Designing a binder against a Methylobacterium transcriptional regulator, edit by edit

The target is a transcriptional regulator from Methylobacterium, a protein of the kind that controls whether genes are switched on; the stretch used here may be only one domain of it. The binder is a 65-residue minibinder. Every structure and every outcome below is a model's prediction, not a laboratory result, so whether any of these designs really binds is unknown.

Target sequence: MEKELIRAGRALLGWSQEDLAQHSGVSRQIIARFENGSRQPHSANLQQLVSALRAAGVTEVRRKDGSAGVIASAEALQAARNAGGGSA

Starting binder: SRRLVKAKLKVQIEGEPEQEMELELTEITYEDGSKVYLVEVNGYHFALVKNKKGNFPQPRAPALQ

Modelled complex:
Amino acid sequence: MEKELIRAGRALLGWSQEDLAQHSGVSRQIIARFENGSRQPHSANLQQLVSALRAAGVTEVRRKDGSAGVIASAEALQAARNAGGGSA
Amino acid sequence: SRRLVKAKLKVQIEGEPEQEMELELTEITYEDGSKVYLVEVNGYHFALVKNKKGNFPQPRAPALQ
């Protein structure tokens, strides 16, 4: 589920894999392998990715039926998109 | 790829009874066939992932401030 949540968080923020790499300190290649592969990343990389999403205002939600998602306020998304756009 | 889709979702807004709403979602399909759905409820933005049965999580949104 973690790969789907990282992908969902990027989608919510409008971030590319490169944007997430810059904000998290995890290489884009590791992020791509994580999102597209079946292998779980090392816990340190996962924690860096989750921390970057949380710093941008993204909160994860998990349900017992296996469905999941992420949530952010409109204000958090606006702030994250302005900061992400500046890092290009 | 992205497309707009409509779906009925059960939504919980804090302090209100559960209600079923027809919502417009942005469906994003990735190269591996996986999908993420973007939707806005009560000023909060969600990116949703369906479970193996194809069900959405119930969005839970805080009350407006």

The binder's fourth strand, residues 43 to 49, lies along the target's strand around Val70, and the two are joined by backbone hydrogen bonds at Ala68, Val70, Ala72 and Ala74. Side chains from this strand also reach target helices: the binder's Ala47 sits against Ala8 and Leu12, Val49 against Glu4, and His45 against Ala74 and Leu77. Strands 2 and 3 and the loop between them cover the target's first helix, where the binder's Tyr30, Asp32 and Ser34 all meet Arg7. At the far edge, the binder's Asn51, Pro57, Gln58 and Arg60 sit near target residues 63 to 68. Each mutant below is compared with the working design, meaning the best one so far.

The first mutant is Y30V/P57Q, with one edit on strand 2 and one in a loop. The verdict is a binder predicted to be impaired. Tyr30 lies on the target's Arg7 and Pro57 on Ser67 and Ala68, but the model settles on no clear placement for either replacement. Valine offers Arg7 less surface than tyrosine, which may be part of the reason, though the two edits can't be separated. The starting design stays.

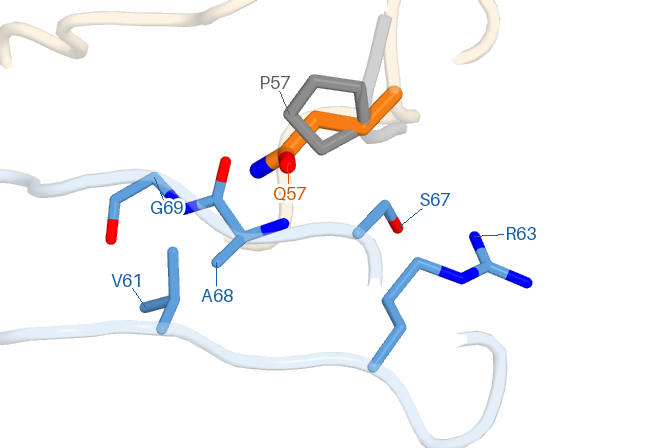
Close-up of the P57Q edit, with the old side chain in gray, the new one in orange and target residues including Arg63, Ser67 and Ala68 in blue. Only one of the repeated predictions is pictured each time, with dashes for its possible hydrogen bonds; the text follows the consensus of the predictions, so the two can differ.

Next comes A47T, a single edit in the middle of strand 4. It is expected to weaken the complex with the target severely. Ala47 is a small residue tucked against the target's Ala8 and Leu12, with its backbone bonded to Val70. The mutant's own contacts can't be read with confidence, but threonine is bulkier, and there may be no room for it. The working design is unchanged.

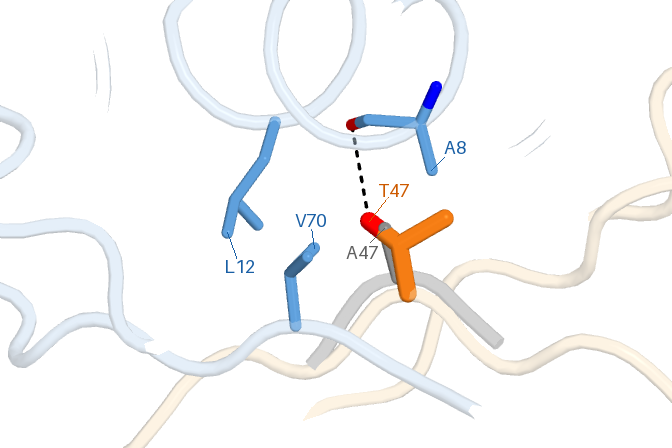
Close-up of the A47T edit beside the target's Ala8, Leu12 and Val70.

F46V changes the neighboring residue on the same strand. The prediction: a worse binder. Both Phe46 and its valine replacement sit on the target's Ile71, but valine is much smaller and probably covers less of it. Other contacts fade too: Gly43 loses its backbone bond with Ala74, and Asn51 loses its bond to the backbone of Asp65 and its packing on Gly66. Phe46 is kept.

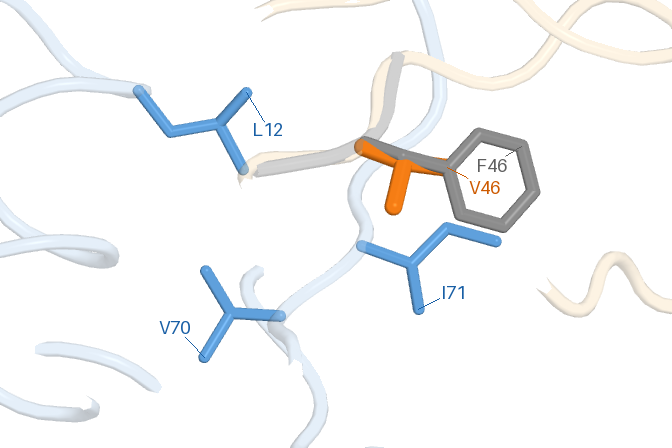
Close-up of the F46V edit beside the target's Leu12, Val70 and Ile71.

Y30R/D32N/A47V touches three interface positions together. It is predicted to impair binding, and by a large margin. In the working design, Tyr30 and Asp32 both meet the target's Arg7, the aspartate through a salt bridge. The model gives no clear placement for the new side chains. Still, an arginine facing Arg7 and the loss of aspartate's negative charge both look unfavorable, as does extra bulk at position 47. Which edit matters most is unknown, and none is kept.

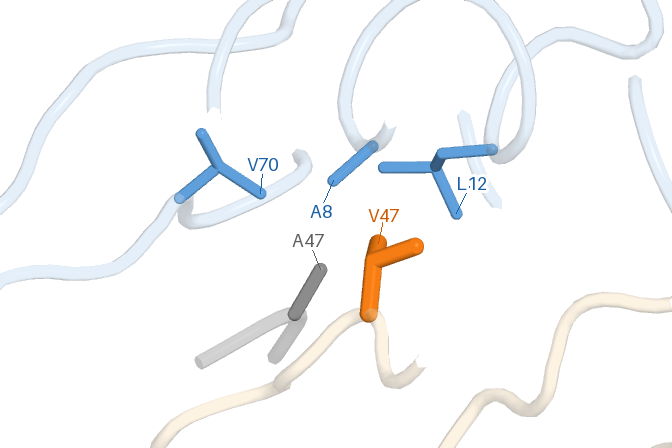
Close-up of the A47V edit beside the target's Ala8, Leu12 and Val70.

Y30W/V49L enlarges two side chains that face the target's first helix. The mutant is predicted to be better able to bind the target. Trp30 now covers Ala11 as well as Arg7, while Leu49 adds Leu5 and Ala68 to the old contact with Glu4 and keeps its backbone bond with Ala68. The binder's Leu38 loses its packing on Ala11. Greater nonpolar coverage is the likely reason, though the two edits can't be ranked. Both join the working design.

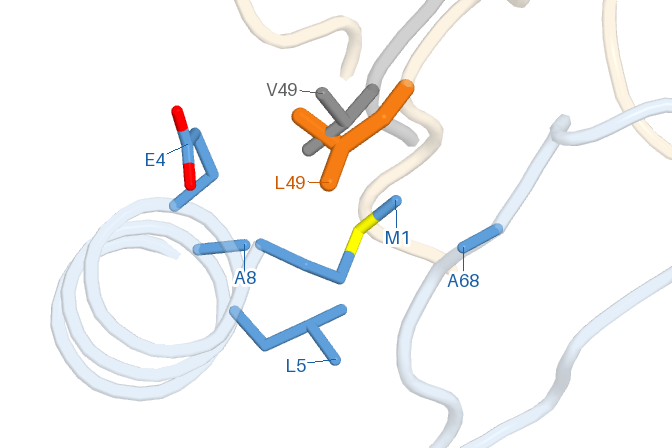
Close-up of the V49L edit beside target residues including Glu4, Leu5, Ala8 and Ala68.

W30F/Y44K/N51D starts from that new working design. The verdict is a predicted binder far more impaired than the one before it. Phe30 keeps Arg7 but gives up Ala11. Lys44 only grazes Ile71 and Ala72, where Tyr44 was firmly packed on Ile71 and Ser73. Asp51 now sits near the target's Asp65, so two negative charges meet where asparagine had made hydrogen bonds. That repulsion is a plausible cause, but the three edits share the blame. All are dropped.

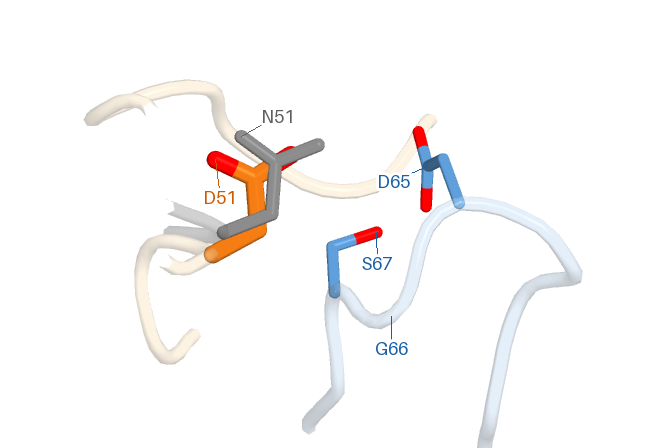
Close-up of the N51D edit beside the target's Asp65, Gly66 and Ser67.

L38Q/A47L/L48P places one edit on strand 3 and two on strand 4. It is expected to weaken the complex with the target greatly. Leu47 still packs on Ala8 and Leu12 and keeps its bond with Val70, and Gln38 even settles on Leu12. Elsewhere, Val36 loses Ala8 and Asn51 loses both its hydrogen bonds to Asp65. Proline is a poor fit for most strands, so L48P may disturb the binder itself, but the trial doesn't isolate it. The working design stands.

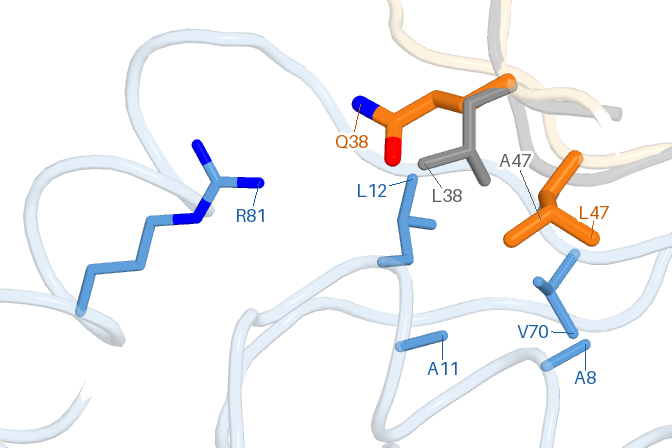
Close-up of the A47L and L38Q edits beside target residues including Ala8, Ala11 and Leu12.

L49V/A63V reverses one of the edits carried forward and adds another near the binder's tail. The prediction is a worse binder. Val49 keeps the backbone bond with Ala68 but loses the side-chain packing on Glu4, Leu5 and Ala68. Position 63 has no steady contact with the target before or after. The shorter side chain at 49 is the likelier cause, though not a proven one. Leu49 remains.

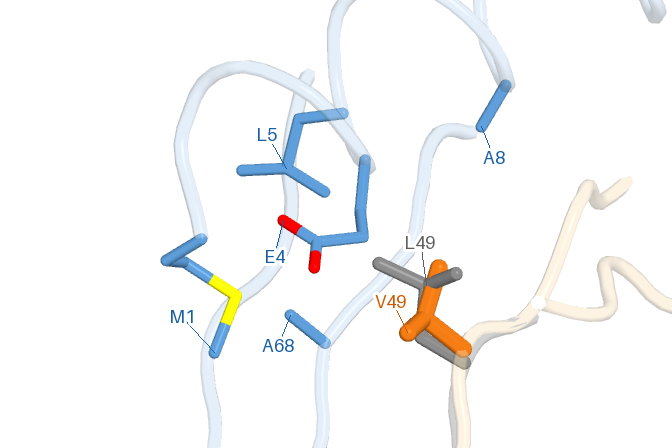
Close-up of the L49V edit beside target residues including Glu4, Leu5, Ala8 and Ala68.

P59L is a single edit on strand 5, at a position with no steady contact with the target. It is predicted to improve binding. Leu59 makes no steady contact either, so the interface doesn't explain the gain. An effect on the binder's own fold is possible, but that is a guess. Leu59 joins Trp30 and Leu49 in the working design.

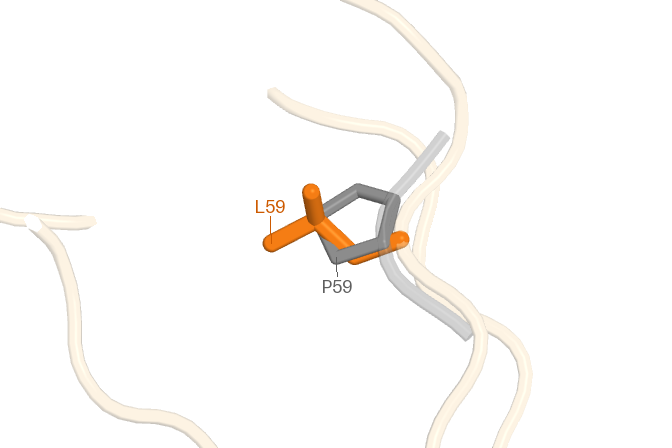
Close-up of the P59L edit, with no target residue near enough to be drawn.

E40K/L49I/P57Y combines a residue away from the interface with two that touch it. The mutant is predicted to be far less able to bind the target. Its contacts suggest no such thing: Ile49 keeps Glu4, Leu5 and the backbone bond, Tyr57 spreads over Val61, Arg63, Ser67 and Ala68, and Asp32 gains a salt bridge with Lys3. The contacts simply don't account for the drop, and no edit can be singled out. The working design is kept.

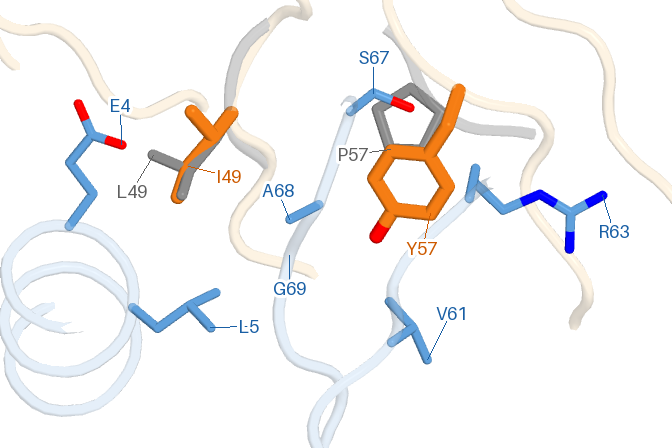
Close-up of the L49I and P57Y edits beside target residues including Glu4, Leu5, Arg63 and Ser67.

N55K puts a positive charge in the loop near the target's Ser67. The verdict is a predicted equivalent binder. Asn55 only brushes Ser67, and Lys55 brushes Ser67 and Asp65. A lysine near an aspartate could in principle attract it, but so slight a contact probably adds little. The edit isn't carried forward.

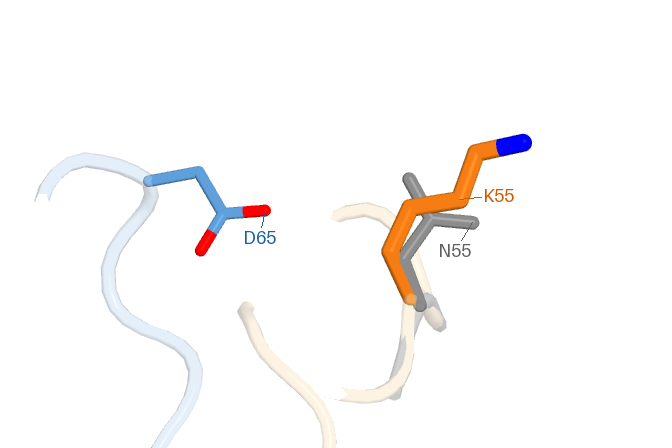
Close-up of the N55K edit beside the target's Asp65.

Y44H/H45L/Q58Y changes two neighbors on strand 4 and one loop residue. It is expected to weaken the complex with the target. His44 keeps Ile71 and Ser73 and adds Ala72, Leu45 holds the same contacts as His45, and the backbone of residue 58 still bonds to Arg63. The one listed loss is Arg60's packing on Arg63. Histidine is smaller than tyrosine and lacks its hydroxyl, which may matter, but the evidence is thin. All three edits are dropped.

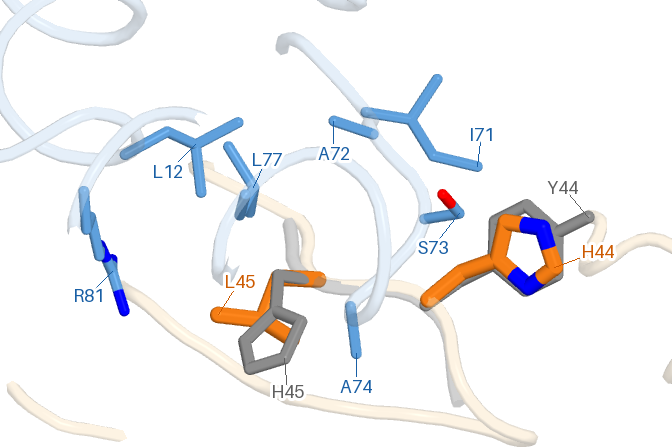
Close-up of the H45L and Y44H edits beside target residues including Ile71, Ala72, Ala74 and Leu77.

H45W tests a larger aromatic side chain at position 45. The prediction: no change in binding. Trp45 packs on the target's Ala74 and Leu77 and shares a backbone bond with Ala72, exactly as His45 does. The unchanged set of contacts fits the flat result. His45 stays.

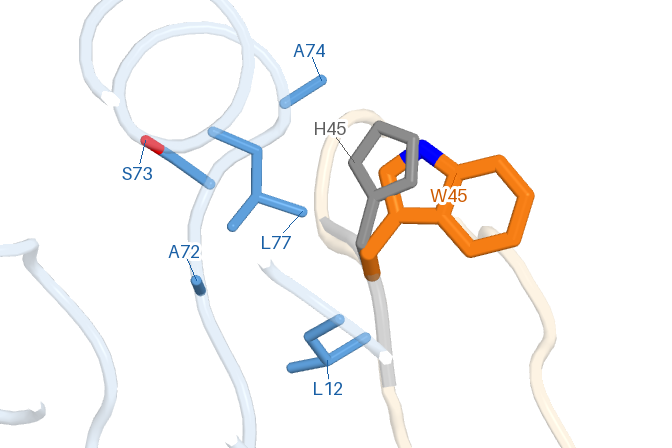
Close-up of the H45W edit beside target residues including Ala72, Ala74 and Leu77.

V36T/H45W/F56L brings that tryptophan back with two companions. Together they are predicted to improve binding. Thr36 packs on Ala8 as Val36 did, Trp45 repeats its earlier contacts, and Leu56 grazes Ser67 just as Phe56 did. The listed contacts therefore don't explain the gain. Since H45W alone made no predicted difference, the improvement seems to need V36T, F56L or some combination. All three edits enter the working design.

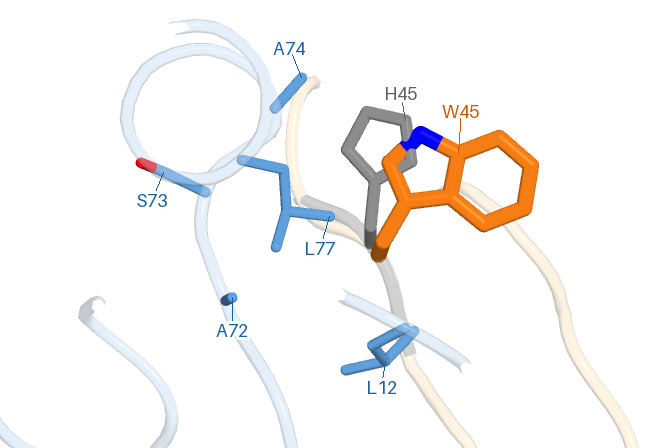
Close-up of the H45W edit, made here with V36T and F56L, beside target residues including Ala72, Ala74 and Leu77.

Q58D introduces a negative charge near the target's Arg63. The mutant is predicted to be just as able to bind the target. Residue 58 holds Arg63 through its own backbone, and that bond survives the edit, which may be why the side chain matters so little. Gln58 stays.

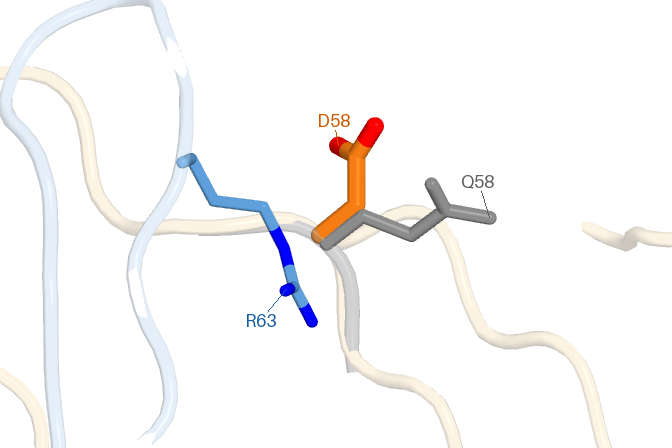
Close-up of the Q58D edit beside the target's Arg63.

K10L/Q58D repeats that edit and adds a leucine on strand 1. The verdict is again a predicted equivalent binder. Position 10 has no steady contact with the target in either form, and the backbone bond from residue 58 to Arg63 is still there. With the interface unaltered, a flat result is unsurprising. Neither edit is kept.

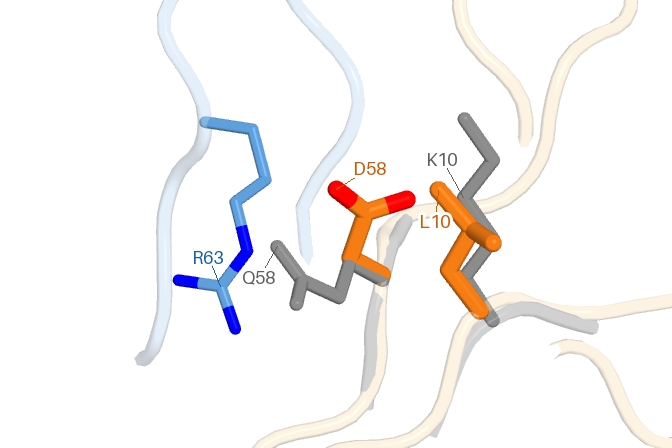
Close-up of the Q58D and K10L edits beside the target's Arg63.

T36V/L49V returns two positions to their starting residues. It is expected to weaken the complex with the target. Val36 still packs on Ala8, while Val49 swaps Leu5 for Met1 and keeps Glu4 and its backbone bond. Leu38 gains packing on Leu12, yet that doesn't rescue the mutant. The smaller side chain at 49 is a reasonable suspect, but the loss of Thr36 may contribute. Thr36 and Leu49 stay.

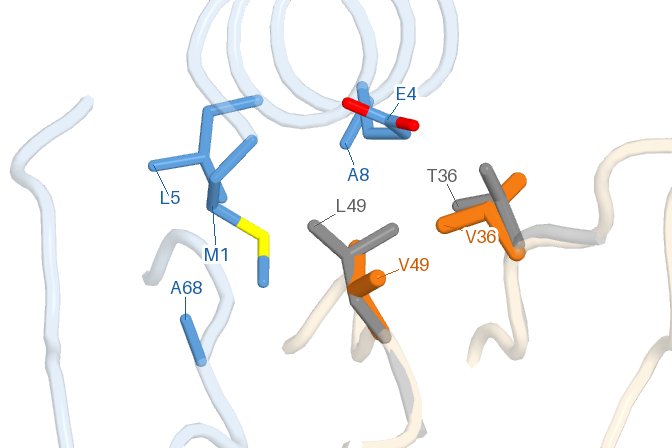
Close-up of the L49V and T36V edits beside target residues including Met1, Glu4, Leu5 and Ala8.

Y44I/P57N changes one strand residue and one loop residue. The prediction is a much worse binder. Ile44 still packs on Ile71 and Ser73, but it lacks tyrosine's ring and hydroxyl. Asn57 loses its hold on Ser67, and nearby Asn51 no longer packs on Asp65 or Gly66. The weakened loop may be part of the cause, though the edits can't be told apart. Neither is carried forward.

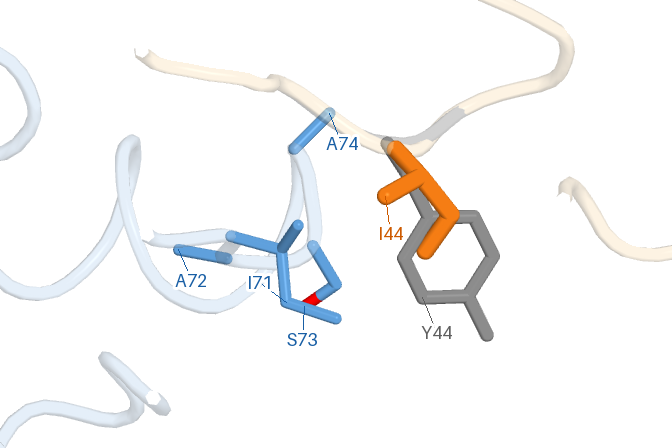
Close-up of the Y44I edit beside the target's Ile71, Ala72, Ser73 and Ala74.

That leaves the mutant with V36T/H45W/F56L as the best design overall. It also carries Y30W, V49L and P59L, and it is predicted to bind far better than the starting design.

Final binder: SRRLVKAKLKVQIEGEPEQEMELELTEITWEDGSKTYLVEVNGYWFALLKNKKGNLPQLRAPALQ

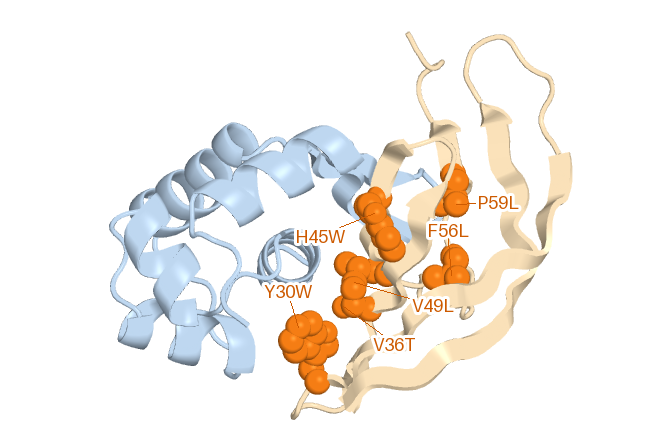
The whole final complex, with the target in pale blue, the binder in pale orange and the side chains that differ from the start shown as orange spheres.

What does this target want from a binder? Above all, the predictions favor a strand paired along target residues 68 to 74, with side chains chosen to suit each neighbor. Position 47 calls for something small: threonine alone is predicted to do great harm, and valine and leucine appear only in mutants predicted to fare far worse. Position 46 favors the broad ring of phenylalanine over valine on Ile71. Position 44 seems to favor tyrosine, since lysine, histidine and isoleucine all come with predicted losses, though always alongside other edits.

Against the first helix, leucine at 49 looks better than valine, and tryptophan at 30 suits the surface formed by Arg7 and Ala11, though neither was tested entirely alone. Asp32 offers Arg7 an opposite charge and is worth keeping, while a positive charge at 30 looks risky. At 45, tryptophan and histidine are predicted to be interchangeable when swapped alone.

At the loop edge, the predictions favor an uncharged asparagine at 51, which can bond to Asp65, over an aspartate that would probably repel it. Proline at 57 is the safest choice, since every mutant that replaces it is predicted to do worse, again never in isolation. Position 58 tolerates aspartate, probably because its backbone does the work. Finally, P59L is a reminder that a residue with no steady contact with the target can still shift the prediction, for reasons the interface doesn't show.